Biochemist: Our target is a DUF7716 domain-containing protein from Burkholderiales, and the binder is a nanobody of 112 residues. Both are numbered sequentially along the chain, not by an antibody scheme.
Target sequence: MKTYRSVQDLLDELDSLDWDSALFVDHRAWMADPWHAEILLLEGDDELEDVAPGTHLPKIAKSRNMRQLFDMQTFRGIVEFERRRNSTASLADIVFAVNYYREMDDFYDPQD
Starting nanobody: EVQLVESGGGLVQAGGSLRLSCVASGIEDGLLWGAWYRQPPGNERDWVATIFLSSTHYADSVKGRFTVSRDNAKNTLYLQMNSLEPEDTATYYCWDFRNRIWGQGTLVTVSS

The two are predicted to dock like this:
Amino acid sequence: MKTYRSVQDLLDELDSLDWDSALFVDHRAWMADPWHAEILLLEGDDELEDVAPGTHLPKIAKSRNMRQLFDMQTFRGIVEFERRRNSTASLADIVFAVNYYREMDDFYDPQD
Amino acid sequence: EVQLVESGGGLVQAGGSLRLSCVASGIEDGLLWGAWYRQPPGNERDWVATIFLSSTHYADSVKGRFTVSRDNAKNTLYLQMNSLEPEDTATYYCWDFRNRIWGQGTLVTVSS
């Protein structure tokens, strides 16, 4: 288990993170201020499979009023797609692409 | 040059309504990811509402009373404020997440 205090801190470690992990946020805090929203990383079956009864939500995420943002594979895919599309992508561009995928279930591509 | 200009603030009695506007200029598709913040006198700037594409999110203190919306053709973000309370007195700021710019603010004063 690991906690990030900012998206920038998460992105700085992204290449070293376990691909069998998932990211959790308080969705209201994320939408209000994604730059400073706390991000919970849960790694491996031990943490991810310890779920609240009748749900797929890990107990530790539920106790923090958090829900899954993405699994790591999807999150990395979004970041990599945006970075290939825009080699100078800012932190704001990355977070926009993440939220776009979350709403649209598709990668952000402004040429559409 | 990118600018955000708020308008619509003023003095209103408790229980009343106001509609704030924020016009983005100098960018195409500005405020696709926009927010309203407010700064009460002598206090920190607080998040009020966010719009991302068509989805909207609100602080608990305004949920059910305030509505954020966007007119894409006018590149304008709105905040409809109903059932205003003296605690809503603040300078209201528009924020564009992608361009990371603030408007100059519009003062709302709610009298009892």
Where does the nanobody sit?

Structural biologist: On a mostly helical face of the target. One part is greasy and aromatic: Trp30, Met31, Ala32, Pro34, Trp35, Val95, Phe96 and Tyr100. Around it lie charged residues, with Arg28 on one side and Asp93 and Glu103 on the other. The nanobody brings Trp33 from CDR1, Thr50, Phe52, Leu53 and His57 from CDR2, and Phe97 and Arg98 from CDR3. Keep in mind that structures and effects here all come from a prediction model, not from measurement, and real binding may differ.

Biochemist: Start with CDR3. What does R98N do to the starting design?

Structural biologist: It is expected to hurt, so the starting design stays the current lead. The nanobody's Arg98 forms a salt bridge with the target's Asp93, lies against Phe96 and hydrogen-bonds to Tyr108, though the target's Arg85 is uncomfortably near. Asn98 has no charge to offer Asp93, which probably matters. The model doesn't settle on a placement for it, so its new contacts can't be read.

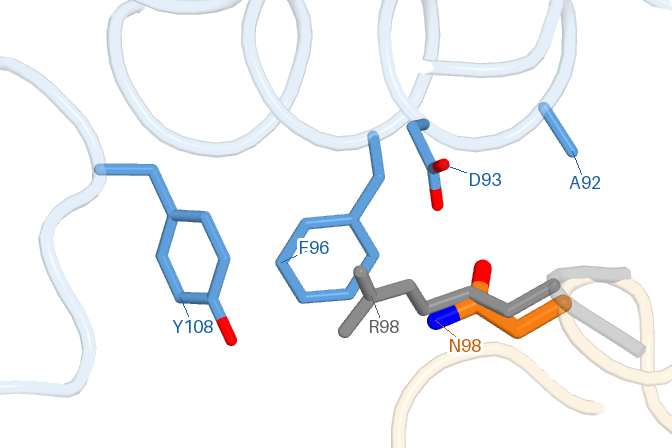
R98N, with the old side chain in gray, the new one in orange and target residues Ala92, Asp93, Phe96 and Tyr108 in blue. Here and below, any dashes link polar atoms that lie close in one sampled model; the description keeps to bonds found in a majority of the models.

Biochemist: Next is CDR2. What about L53A?

Structural biologist: Computed binding goes down, and the lead is unchanged. Leu53 of the nanobody rests against the target's Tyr100, Glu103 and Met104. Alanine is much smaller, so it likely fills less of that space, although its predicted position is uncertain.

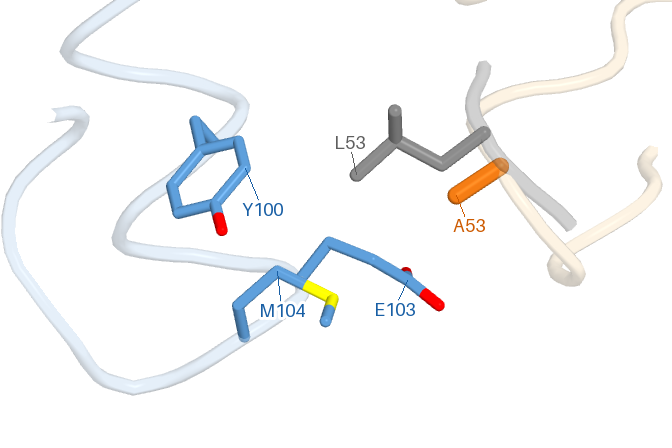
L53A, shown with target residues Tyr100, Glu103 and Met104.

Biochemist: One position along is Phe52. What if it becomes larger, as in F52W?

Structural biologist: This variant is predicted to bind far more weakly and is not carried forward. In the lead, Phe52 nestles among the target's Phe96, Asn99, Tyr100 and Glu103. Tryptophan is also aromatic but bulkier, and it may simply be too big here. The model gives no dependable view of where it goes.

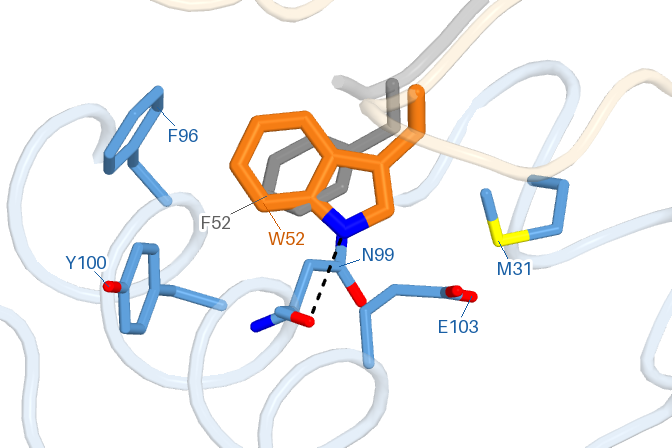
F52W, shown with target residues Met31, Phe96, Asn99, Tyr100 and Glu103.

Biochemist: And the opposite direction, F52S?

Structural biologist: Also expected to hurt, so Phe52 stays. Serine is small and polar, and it probably can't replace the greasy contact that the ring makes with Phe96 and Tyr100 of the target. Again, the new arrangement is not reliably predicted.

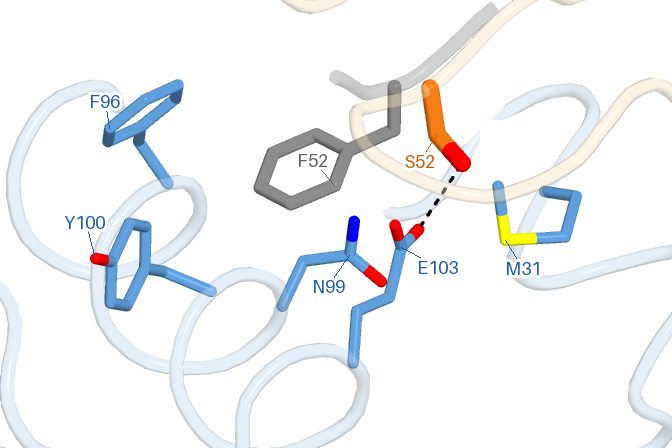
F52S, shown with target residues Met31, Phe96, Asn99, Tyr100 and Glu103.

Biochemist: Thr50 is at the start of CDR2. How does T50H fare?

Structural biologist: It is predicted to diminish binding, and the lead holds. The Thr50 side chain hydrogen-bonds to the backbone of the target's Met31. Histidine can hydrogen-bond too, but it is considerably larger, which may disturb a snug spot. Its own contacts remain unclear.

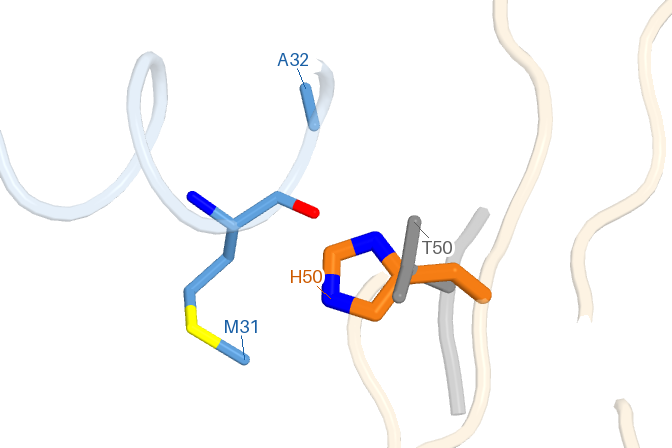
T50H, shown with target residues Met31 and Ala32.

Biochemist: Turning to CDR1, what does W33I do?

Structural biologist: Computed binding goes down sharply, and the substitution is dropped. The nanobody's Trp33 covers Pro34, Trp35, Val95 and Phe96 on the target. Isoleucine is greasy but smaller and not aromatic, so it likely covers less of that surface. The model can't place it with confidence.

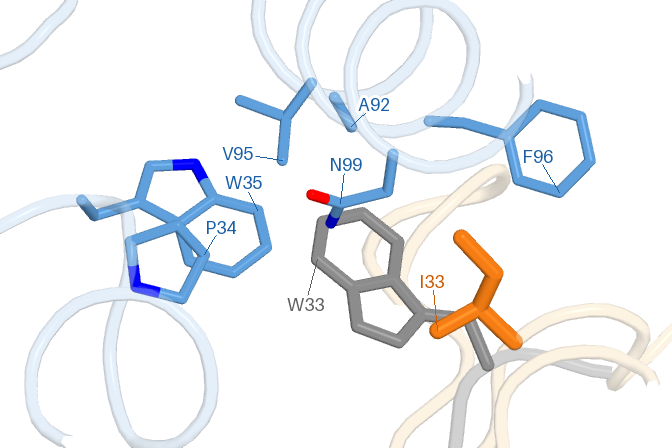
W33I, shown with target residues Pro34, Trp35, Ala92, Val95, Phe96 and Asn99.

Biochemist: Then keep an aromatic ring there: W33Y?

Structural biologist: Predicted binding is about level, so the lead keeps Trp33. Tyr33 still lies against the target's Phe96 and gains a hydrogen bond to Asn99, but gives up Pro34, Trp35 and Val95. The new polar contact may offset the lost greasy ones.

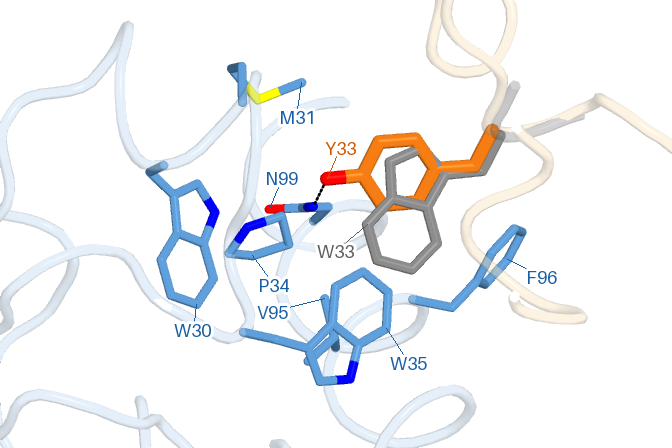
W33Y, shown with target residues Trp30, Met31, Pro34, Trp35, Val95, Phe96 and Asn99.

Biochemist: Back in CDR3, what about R100V?

Structural biologist: This one is expected to help, and it becomes the current lead. The contacts say little about why: Arg100 only grazes the target's Trp35, and Val100 only grazes Ala92. One possibility is that an arginine with no partner for its charge is a poor fit beside such greasy residues.

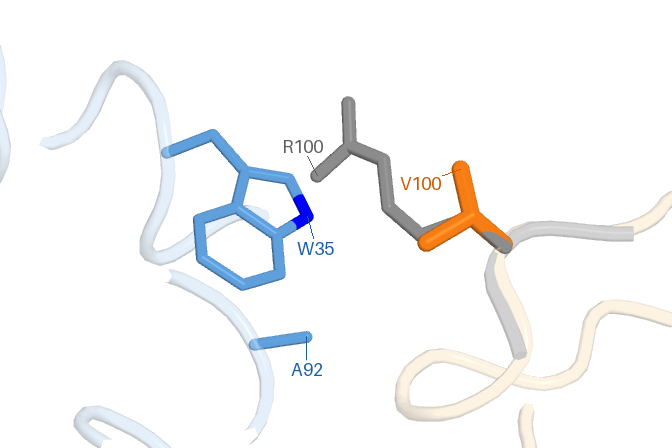
R100V, shown with target residues Trp35 and Ala92.

Biochemist: With Val100 in place, try H57T in CDR2.

Structural biologist: No real change is predicted, so His57 remains. His57 sits against the target's Met31, while Thr57 leans on Arg28 instead. Next to it, the backbone of the nanobody's Tyr58 picks up a hydrogen bond to Arg28. One set of modest contacts seems to be traded for another.

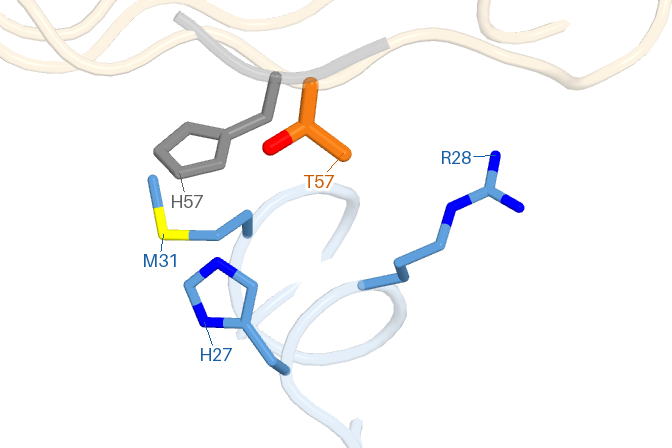
H57T, shown with target residues His27, Arg28 and Met31.

Biochemist: Since Tyr58 is so near Arg28, would an acidic residue matter? Take Y58D.

Structural biologist: Computed binding stays about where it was, and Tyr58 is retained. Tyr58 hardly meets the target's Arg28. Asp58 does hydrogen-bond to it, but through its backbone, so the new acidic side chain isn't what makes that contact.

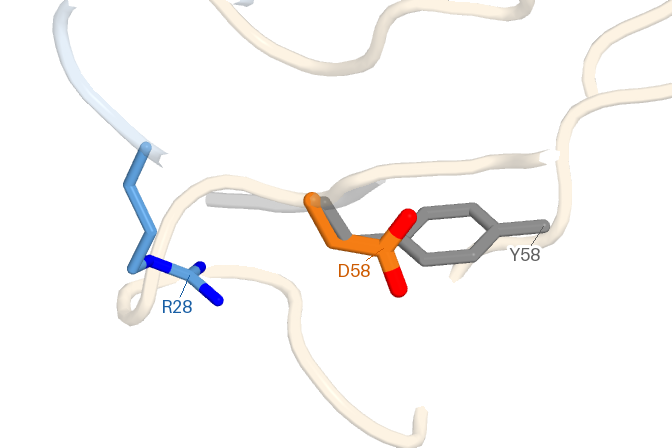
Y58D, shown with target residue Arg28.

Biochemist: Return to position 52 with the closest relative of phenylalanine, F52Y.

Structural biologist: It is predicted to bind far more weakly, and the lead keeps Phe52. Tyrosine differs only by a hydroxyl group, so the likely suspect is that added polar group in a tightly filled, largely greasy spot. That is an inference, because the placement of Tyr52 is uncertain.

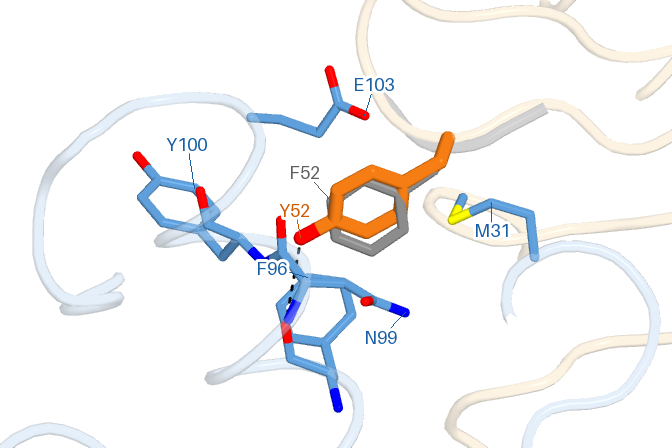
F52Y, shown with target residues Met31, Phe96, Asn99, Tyr100 and Glu103.

Biochemist: Arg98 touches Phe96, so what if it turns aromatic, as in R98F?

Structural biologist: That is expected to hurt badly, and Arg98 stays. Besides touching the target's Phe96 and Tyr108, Arg98 pairs its charge with Asp93. Phenylalanine can't do that, just as asparagine couldn't. No trustworthy position emerges for Phe98.

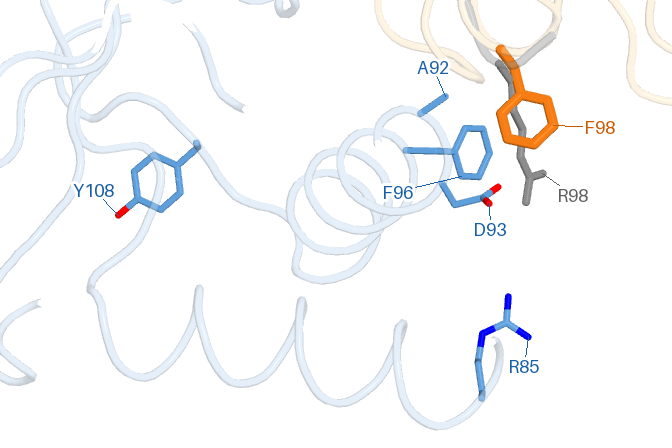
R98F, shown with target residues Arg85, Ala92, Asp93, Phe96 and Tyr108.

Biochemist: Beside it is Phe97. What does F97V do?

Structural biologist: It is predicted to boost binding strongly, and it becomes the current lead alongside R100V. Phe97 only skims the target's Met31, Ala32, Pro34, Trp35 and Ala92. Val97 settles against Pro34, and its backbone hydrogen-bonds to Trp35. Elsewhere, the nanobody's Trp33 leaves Trp35 but now meets Trp30 and Met31, with a side-chain hydrogen bond to the Met31 backbone. Arg98 loses its hydrogen bond to Tyr108, but also moves away from Arg85. Perhaps the smaller side chain lets the loop fit more closely.

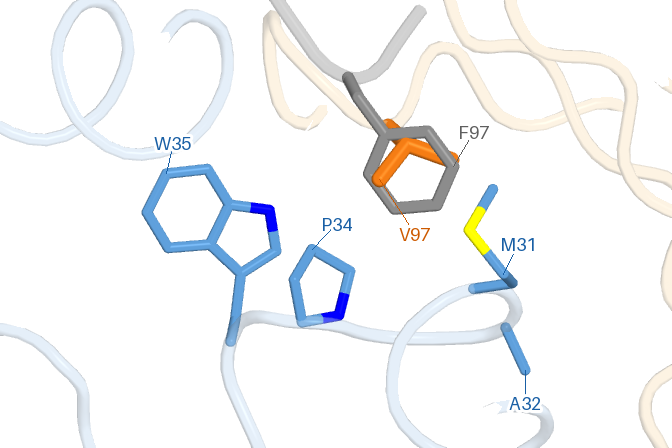
F97V, shown with target residues Met31, Ala32, Pro34 and Trp35.

Biochemist: Would a slightly larger greasy residue at position 100 matter? Consider V100I.

Structural biologist: Predicted binding is essentially unchanged, so Val100 stays. Both side chains rest against the target's Trp35, and the extra carbon appears to add nothing noticeable.

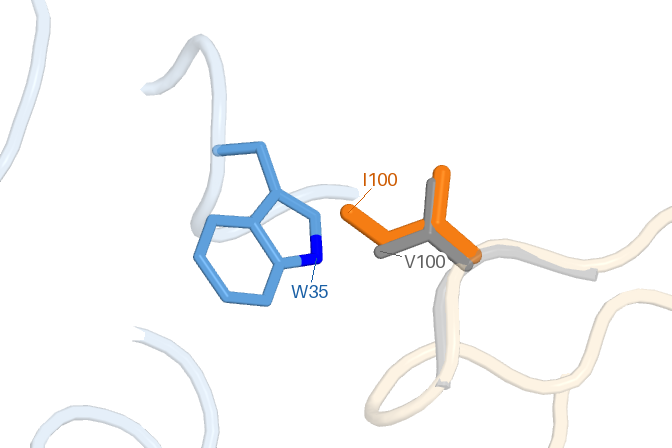
V100I, shown with target residue Trp35.

Biochemist: Now H57T once more, this time with Val97 and Val100 both present.

Structural biologist: Here computed binding goes up, and the substitution joins the current lead. His57 touches the target's Met31 and hydrogen-bonds to Glu103; Thr57 gives up both and rests against Arg28. Those contacts don't explain the gain. The same swap made no difference before F97V, so its effect seems to depend on the surrounding interface.

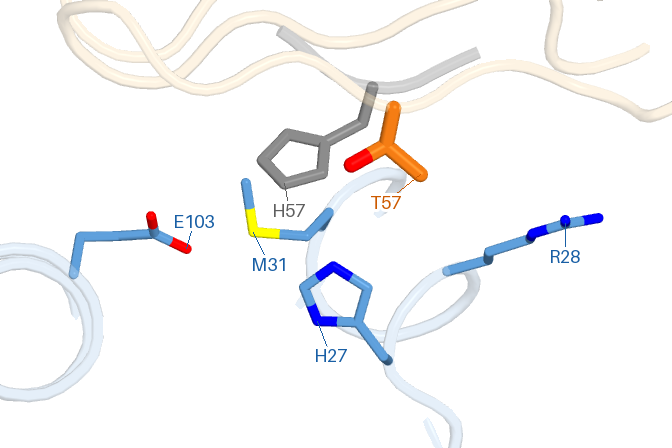
H57T on the newer lead, shown with target residues His27, Arg28, Met31 and Glu103.

Biochemist: What of a branched, non-aromatic side chain at position 52, F52I?

Structural biologist: It is expected to hurt a great deal, and Phe52 stays. Phe52 now reaches Met31, Phe96, Asn99, Tyr100 and Glu103 on the target, while Ile52 keeps only Met31 and Asn99. The nanobody's Trp33 also loses Phe96, and Leu53 exchanges Met104 for Glu103. Isoleucine is greasy enough, but apparently lacks the reach of the ring.

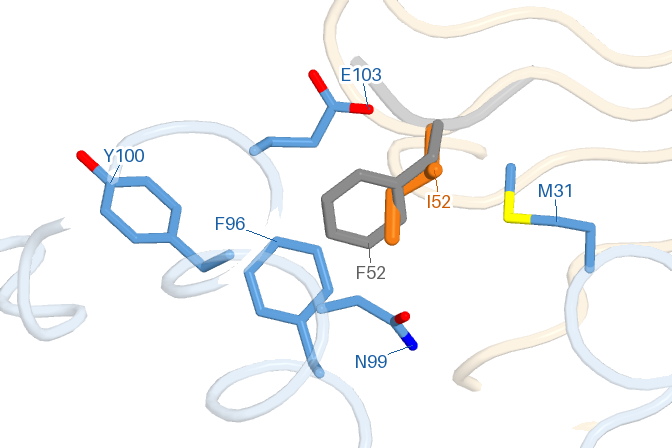
F52I, shown with target residues Met31, Phe96, Asn99, Tyr100 and Glu103.

Biochemist: Does the more flexible F52L behave differently?

Structural biologist: Hardly: this variant is also predicted to bind far more weakly, and the lead stands. Leu52 keeps the same two target contacts, Met31 and Asn99, with the same shifts at Trp33 and Leu53. Losing the aromatic ring is again the likely cause.

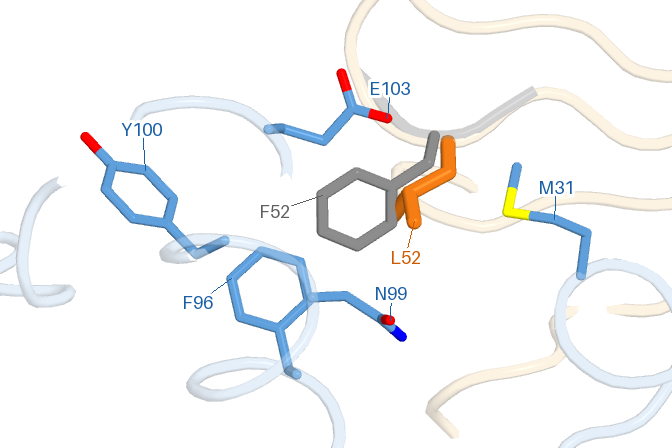
F52L, shown with target residues Met31, Phe96, Asn99, Tyr100 and Glu103.

Biochemist: Let's revisit position 58 with a basic residue, Y58R.

Structural biologist: Computed binding holds steady, and Tyr58 is kept. Both Tyr58 and Arg58 merely brush the target's Arg28. Nearby, Thr57 shifts from Arg28 to Met31, and Phe52 loses Met31, with no net effect predicted.

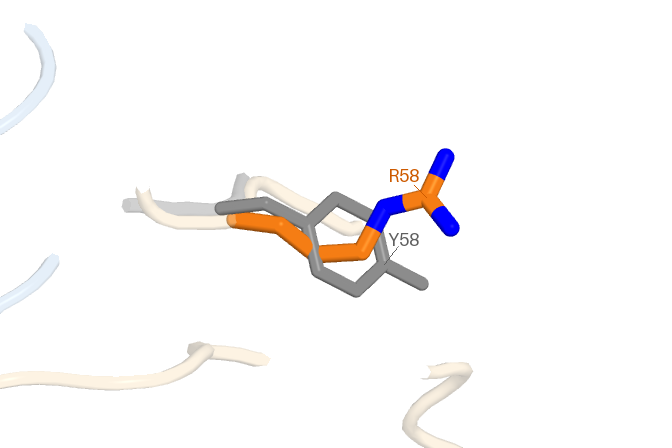
Y58R, with no target residue close enough to be drawn.

Biochemist: And Y58D, now on this lead?

Structural biologist: It is predicted to make no real difference, so Tyr58 remains. Asp58 has the opposite charge to the target's Arg28, but scarcely reaches it, so there is little for that charge to do.

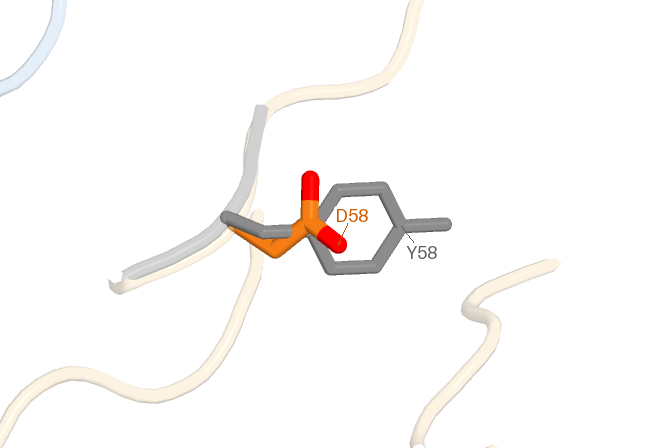
Y58D on the newer lead, with no target residue close enough to be drawn.

Biochemist: So which design comes out best overall?

Structural biologist: The one carrying R100V, F97V and H57T, which is predicted to bind far more tightly than the starting nanobody.
Final nanobody: EVQLVESGGGLVQAGGSLRLSCVASGIEDGLLWGAWYRQPPGNERDWVATIFLSSTTYADSVKGRFTVSRDNAKNTLYLQMNSLEPEDTATYYCWDVRNVIWGQGTLVTVSS

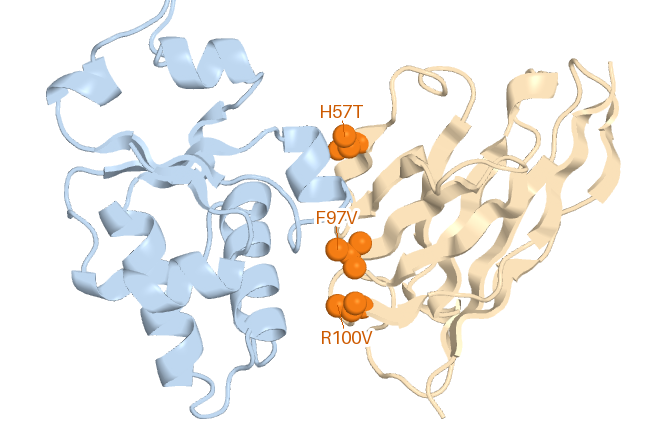
The whole final complex, with the target in pale blue, the binder in pale orange and the side chains that differ from the start as orange spheres.

Biochemist: What does this target want from a binder?

Structural biologist: The predictions favor an aromatic, greasy core with a few well-placed polar contacts. Position 52 is the strictest: phenylalanine is favored over everything tried, whether larger, smaller, more polar or non-aromatic. Position 33 wants a large aromatic side chain; tryptophan and tyrosine come out level, while isoleucine does badly. Leucine suits position 53 better than alanine, and threonine suits position 50 better than histidine.

Biochemist: And CDR3?

Structural biologist: Keep arginine at 98, where it can pair with the target's Asp93; neither a neutral polar residue nor an aromatic one replaces it. At 97, compact valine is favored over phenylalanine. At 100, valine is favored over arginine, and isoleucine does equally well.

Biochemist: Which positions leave more freedom?

Structural biologist: Position 58 tolerates tyrosine, aspartate or arginine, so it is a weak place to seek gains. At 57, threonine is favored over histidine only once Val97 is present, and the reason is unclear. The broad advice is to avoid shrinking or altering the Phe52 contact, losing the charge at Arg98, or assuming that a swap has the same effect in every background.